User: The target is a DNA-binding protein from Chloroflexota, possibly a single domain of it: MNKNADPLAWATLAEEDYLLARLALSQEKPLQYGVCFHAQQCAEKYLKAILALQGKAFPKTHDLLALSDLCQQSGVIVPISADRLDRLSAYAVQVRYPGEEPTLEETQDAIEIAQATRRFVREFVGLY

The starting binder is a nanobody: EVQLVESGGGTVQPGGSLRLSCEVSGTNIIILILGWDRQAPGKQRELVATILSDGRPVYADSVKGRFAISRDKDKNTVYLEMNNLKPEDTAVYYCDVFYYDSSRQVLGDSWGQGTQVTVSS

Folding the sequences together gives this model.
């Protein structure tokens, strides 16, 4: 059975990623990639909760702008700018080279973008 | 609506133990995530422990190995066993729930009023 049709399951998993991002951030020295990864996962899964609610199929993707575009196609305008969604997607890419870790500023930006996405989706999904 | 009742706080010496409990109630409530936050004076509220949807506990590094979270699903009660307490554990501890209200078809967050834990010599 395709679990893509369960908005509540997606929202629960998204909230877990939010909690994990908060844990990574709360370290004495924040685990910056961990924050960015879980922030991106939080936003991704919340957008998938919208798509599940709207009955719209979606690919396996981490591209937040692509998911936001699908939300718009289903009639839901996500009030997070394309630039912010692209930045969050980019922050979550696993570092392939030494010295390419997110900065603290980028880490804070990542969690703020996830928070904005979270607030919007939770209100929309009839979940508040 | 959801009600949370926290209990078990108090004053202990360093090295002491406490057991916090939180009873979650409400009609037509599906509990999705349960956990504990804390807030020390002058500090931001921080996650202490949570139980994920698959039942796995997750802990802040500062309490790992000393605290244990558990849940009694029959009573909708979550516990926090706190061992080897340190002065830096002094805080108000909040029970925290992420839930679905099936009758109103809304997600919600709720916290209790908090229970004070004080670790002092």
């Amino acid at each position: 059975m395709n679990k893509n049709a369960d908005p509540l399951a997606w929202a629960t998993l998204a909230e877990e990623d939010y909690l994990l991002a908060r844990l990574a951030l709360s370290q004495e020295k924040p685990l910056q990639y961990g924050v960015c990864f879980h922030a991106q996962q939080c936003a991704e899964k919340y957008l998938k909760a919208i798509l599940a609610l709207q009955g719209k199929a979606f690919p396996k993707t981490h591209d937040l702008l692509a998911l936001s575009d699908l939300c718009q196609q289903s009639g839901v305008i996500v009030p997070i700018s394309a630039d912010r969604l692209d930045r969050l997607s980019a922050y979550a890419v696993q570092v392939r080279y030494p010295g390419e870790e997110p900065t603290l500023e980028e880490t804070q930006d990542a969690i703020e973008i996830a928070q904005a996405t979270r607030r919007f989706v939770r209100e929309f999904v009839g979940l508040y | 609506e959801v009600q949370l009742v926290e209990s078990g706080g108090g004053t202990v010496q360093p090295g002491g133990s406490l057991r916090l409990s939180c009873e979650v109630s409400g009609t037509n409530i599906i509990i999705l995530i349960l956990g504990w936050d804390r807030q020390a004076p002058g500090k931001q509220r921080e996650l202490v422990a949570t139980i994920l949807s698959d039942g796995r506990p997750v802990y802040a590094d500062s309490v790992k190995g000393r605290f244990a979270i558990s849940r009694d699903k029959d009573k909708n009660t979550v516990y926090l066993e706190m061992n080897n307490l340190k002065p830096e554990d002094t805080a108000v501890y909040y029970c925290d729930v992420f839930y679905y209200d099936s009758s109103r078809q809304v997600l919600g967050d709720s916290w209790g009023q908090g229970t004070q834990v004080t670790v002092s010599s």

Where do they meet?

Model: The site is mainly helical, covering the target's Leu8 to Leu23, the adjoining Gln27, and Arg118 to Tyr128. It mixes exposed leucines with charged side chains. Nanobody numbering is sequential along the chain. All structures and binding effects here are computed, not measured.

User: How would binding shift if the binder took on L32F?

Model: It would likely weaken. In CDR1, Leu32 only grazes the target's Leu8 and Thr12, while Phe32 rests against Thr12. That closer contact does not explain the loss.

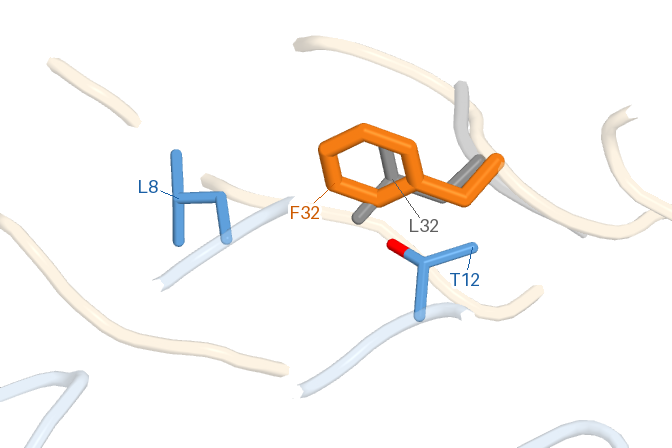
L32F beside target Leu8 and Thr12, with the old side chain gray, the new one orange and target residues blue. Dashes in these pictures mark polar contacts in a single prediction; the text goes by what most predictions agree on, which may be fewer bonds.

User: The mutant with L32V and G108T binds about as well as the starting design. True or false?

Model: False; it is predicted to bind far worse. Leu32 and CDR3's Gly108, near target Arg122, make only glancing contact, yet the mutant has no reliable placement. Both new residues are beta-branched and might constrain their loops, but their effects cannot be separated.

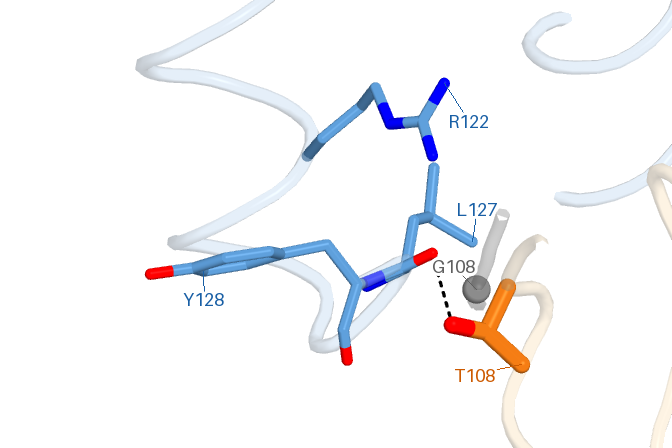
G108T with target Arg122, Leu127 and Tyr128.

User: Consider L107F with D109K. Does that raise, lower or preserve binding?

Model: It lowers predicted binding sharply. In CDR3, Leu107 lies against target Leu127 and hydrogen-bonds to it backbone to backbone; Phe107 meets Leu8 and Ala11 instead. Asp109 forms a salt bridge with target Arg122 but sits near Glu15. Lys109 pairs with Glu15 but approaches Arg22 and Arg118, so either charge meets some repulsion.

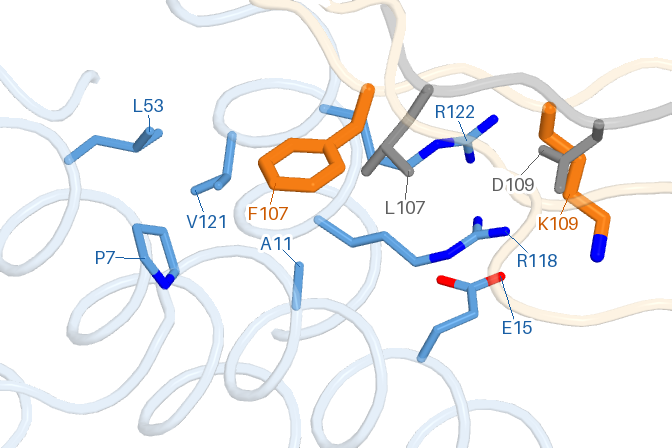
L107F and D109K with target Ala11, Glu15, Arg118 and Arg122.

User: Is Y100L likely to strengthen binding?

Model: No, it probably weakens it. Both side chains at this CDR3 position touch target Leu8, so the broad aromatic ring may supply packing that leucine cannot. The starting design remains the best so far.

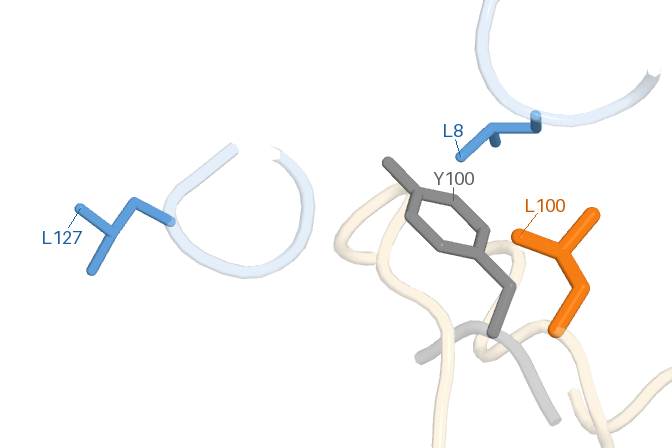
Y100L with target Leu8 and Leu127.

User: Does L52F make the binder less effective?

Model: No, it is predicted to be more effective. In CDR2, Leu52 lies against target Glu16, while Phe52 also reaches Leu19 and Leu20. The ring plausibly buries more of this hydrophobic helix face. This mutant becomes the best design so far.

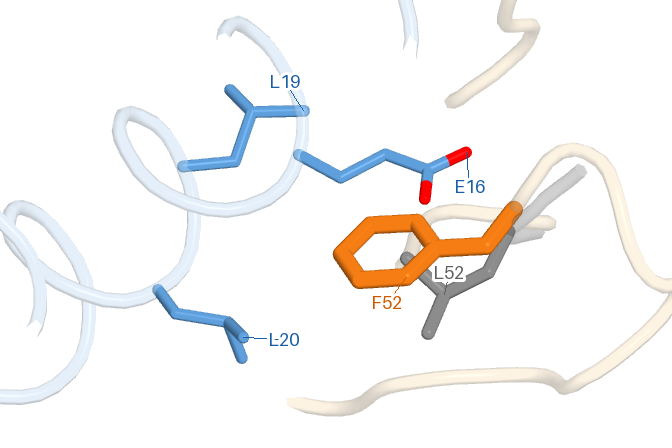
L52F with target Glu16, Leu19 and Leu20.

User: How would binding shift on adding Q105R and D109N?

Model: It would probably strengthen. In CDR3, Gln105 skims target residues Val125 to Tyr128. Arg105 settles against Gly126 and Tyr128, hydrogen-bonding to their backbones. Asn109 replaces the Arg122 salt bridge with hydrogen bonds to target Arg118 and Arg122, and puts no negative charge beside Glu15. Either substitution could account for the gain, and both join L52F in the best design so far.

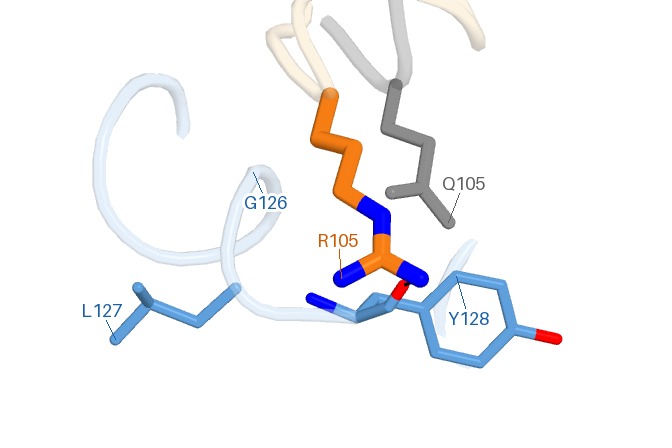
Q105R with target Gly126, Leu127 and Tyr128.

User: Adding L107E leaves binding about equal. True or false?

Model: False; predicted binding is much worse. Leu107 now nestles against target Arg122 and Val125. Glu107 moves to Leu8 and Leu127, with a backbone hydrogen bond to Tyr128. The binder's Phe98 trades Arg122 for Thr12, and Arg105 loses its Gly126 hydrogen bond and Tyr128 packing. A charge seems poorly suited to this largely nonpolar spot.

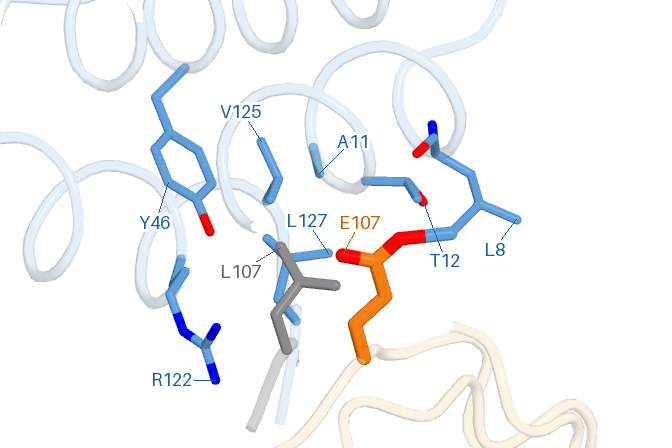
L107E with target Leu8, Arg122, Val125 and Leu127.

User: Consider Y100W. Does it raise, lower or preserve binding?

Model: It roughly preserves predicted binding. Like Tyr100, tryptophan covers target Leu8 and Val125, although the binder's Arg105 loses its backbone hydrogen bond to Gly126. Alongside the leucine result, this suggests a preference for an aromatic ring. Tyr100 stays.

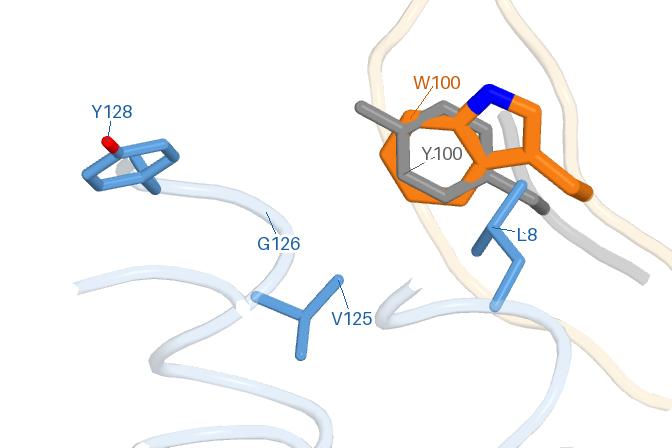
Y100W with target Leu8, Val125, Gly126 and Tyr128.

User: Is S53R with G108T likely to strengthen binding?

Model: No, it is probably neutral. CDR2's Ser53 hydrogen-bonds to target Glu16 through both backbone and side chain. Arg53 keeps the backbone bond and lies along Thr12 and Leu13, perhaps an even trade. Thr108, like glycine, just brushes target Arg122, and the binder's Arg105 loses its Tyr128 packing. Threonine's tolerance here hints that L32V caused the earlier loss, though the background differs. Neither substitution is kept.

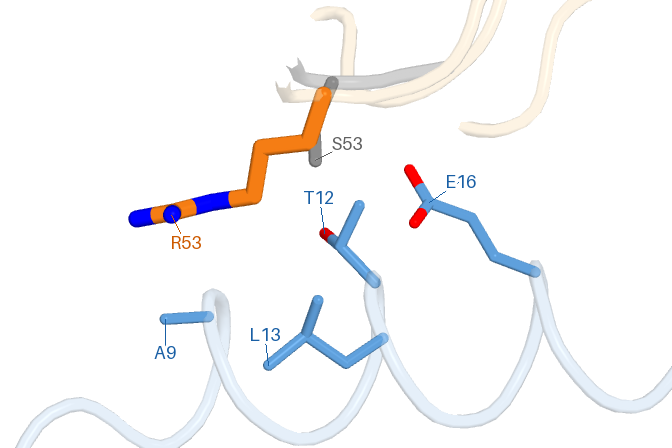
S53R with target Thr12, Leu13 and Glu16.

User: Does I33S make the binder less effective?

Model: Yes, far less effective in the prediction. CDR1's Ile33 sits among target Thr12, Glu15, Glu16 and Leu19, whereas Ser33 holds no lasting contact. The binder shifts, and its Phe52 loses Leu19. Isoleucine appears to be an anchor that small, polar serine cannot replace.

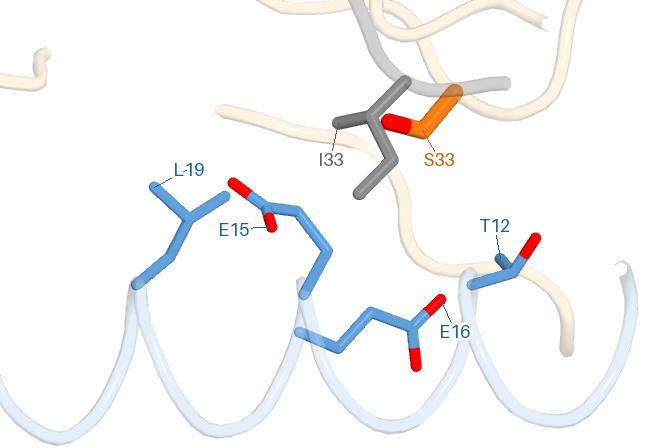
I33S with target Thr12, Glu15, Glu16 and Leu19.

User: How would binding shift with L107M and N109R?

Model: It would likely weaken greatly. The substitutions replace Leu107, against target Arg122 and Val125, and Asn109, bonded to Arg118 and Arg122. The mutant's position is too uncertain to assign contacts. Arg109 might be repelled by those arginines, but methionine could also contribute.

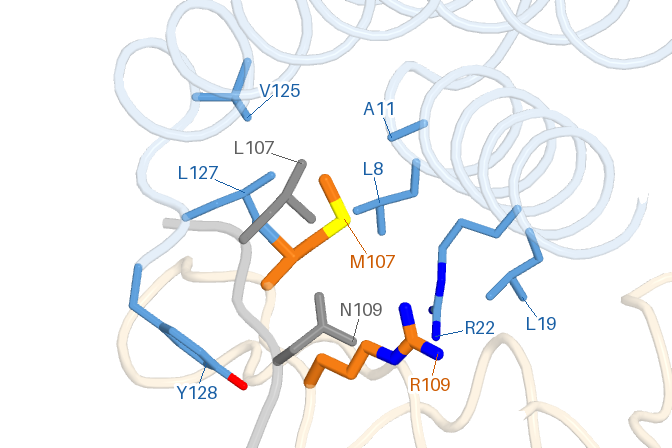
L107M and N109R with target Leu8, Arg22, Val125 and Leu127.

User: The mutant with L32N and F52Y matches the best design so far. True or false?

Model: False; it is expected to bind far worse, and no dependable binding mode emerges. Leu32 hardly meets target Thr12, so it may matter more for loop shape. Tyrosine adds a hydroxyl to the ring that covers target Glu16, Leu19 and Leu20, which could be costly to bury. Either substitution may be responsible.

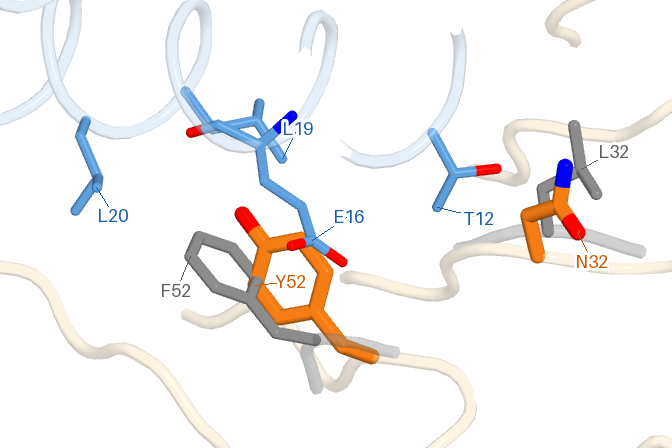
F52Y and L32N, laid onto the earlier design's pose, with target Thr12, Glu16, Leu19 and Leu20.

User: Consider F98W with L107K. Does that raise, lower or preserve binding?

Model: It lowers predicted binding greatly, leaving the docking uncertain. CDR3's Phe98 fits against target Glu15 and Arg122, where tryptophan may be too bulky. Lys107 brings positive charge to a position beside that same arginine. Neither effect is isolated.

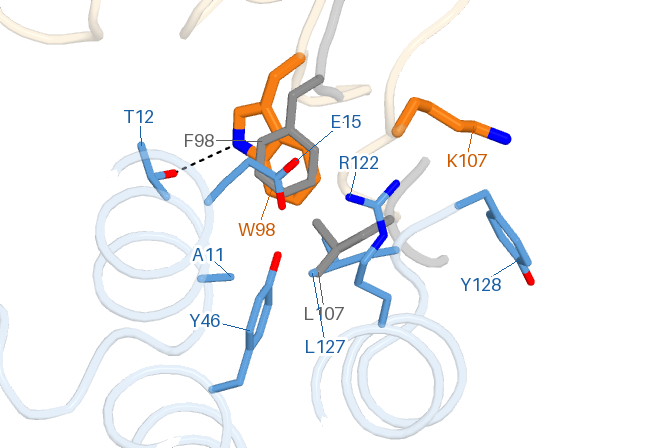
F98W and L107K with target Glu15, Arg122 and Leu127.

User: Is F52N likely to strengthen binding?

Model: No, it probably weakens it severely. Asn52 touches and hydrogen-bonds to target Glu16 but gives up Leu19 and Leu20, and the binder's Ser53 loses its bonds to Glu16. The binder's Thr50 now touches Leu19 and its Arg56 forms a salt bridge with Glu16, but these apparently cannot replace the ring's hydrophobic coverage.

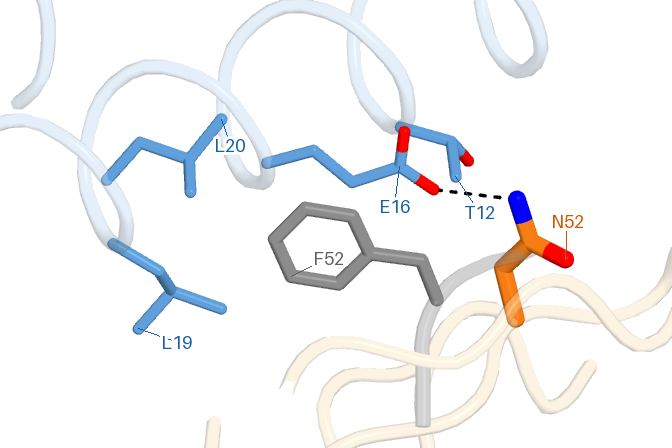
F52N with target Glu16, Leu19 and Leu20.

User: Does V58W with L107M make the binder less effective?

Model: Yes, it is predicted to be much less effective, with no trustworthy fit. CDR2's Val58 lightly touches target Leu20 and Leu23, and tryptophan might crowd them. Flexible methionine may reproduce Leu107's packing against target Arg122 and Val125 poorly. Both L107M mutants fare badly, but each carries another substitution.

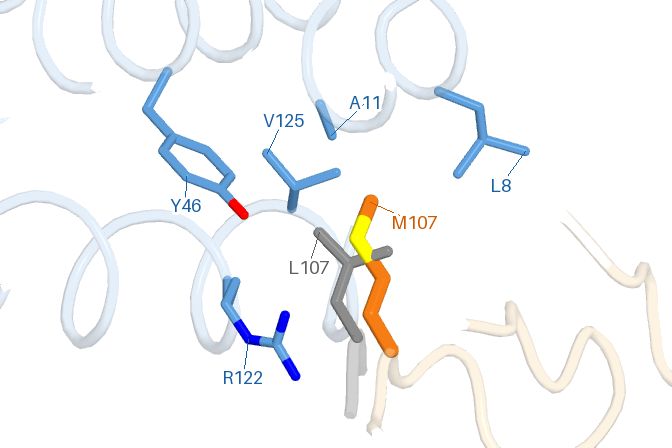
L107M with target Leu8, Ala11, Arg122 and Val125.

User: Which design is best overall, and what does this target want?

Model: The best carries L52F, Q105R and D109N. It is predicted to bind far better than the start, with moderate confidence in its interface: EVQLVESGGGTVQPGGSLRLSCEVSGTNIIILILGWDRQAPGKQRELVATIFSDGRPVYADSVKGRFAISRDKDKNTVYLEMNNLKPEDTAVYYCDVFYYDSSRRVLGNSWGQGTQVTVSS

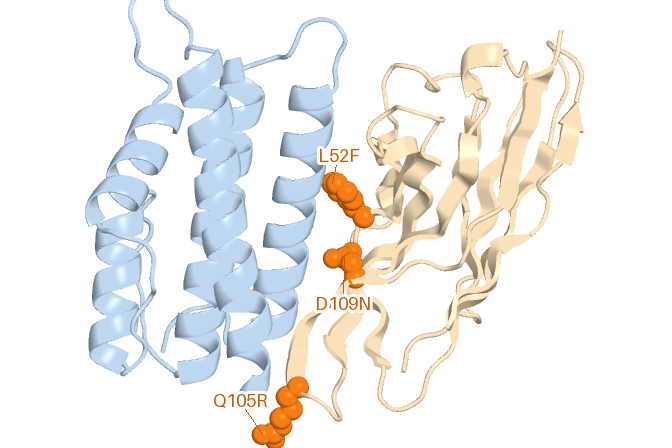
The final complex, with the target pale blue, the binder pale orange and side chains that differ from the start as orange spheres.

The predictions favor hydrophobic coverage of the target helix around Glu16 and Leu19, supplied by the binder's Ile33 and Phe52, with Ser53 hydrogen-bonding alongside. In CDR3, they favor an aromatic residue at 100 over target Leu8 and Val125, and retaining Phe98 and Leu107 against Arg122. As a pair, Arg105 at the target's C-terminal backbone and neutral Asn109 beside Arg118 and Arg122 are preferred. Framework contacts from Asp37 to target Arg22, Leu47 to Leu19 and Leu23, and Asp61 to Gln27 complete the interface but are untested.

The predictions argue against small polar residues at binder positions 33 and 52, leucine at 100, and glutamate at 107. Positive charge at 107 or 109 is suspect, though seen only alongside other substitutions. Leu32 also seems worth keeping despite its faint contact, since every mutant that replaces it is predicted to bind worse.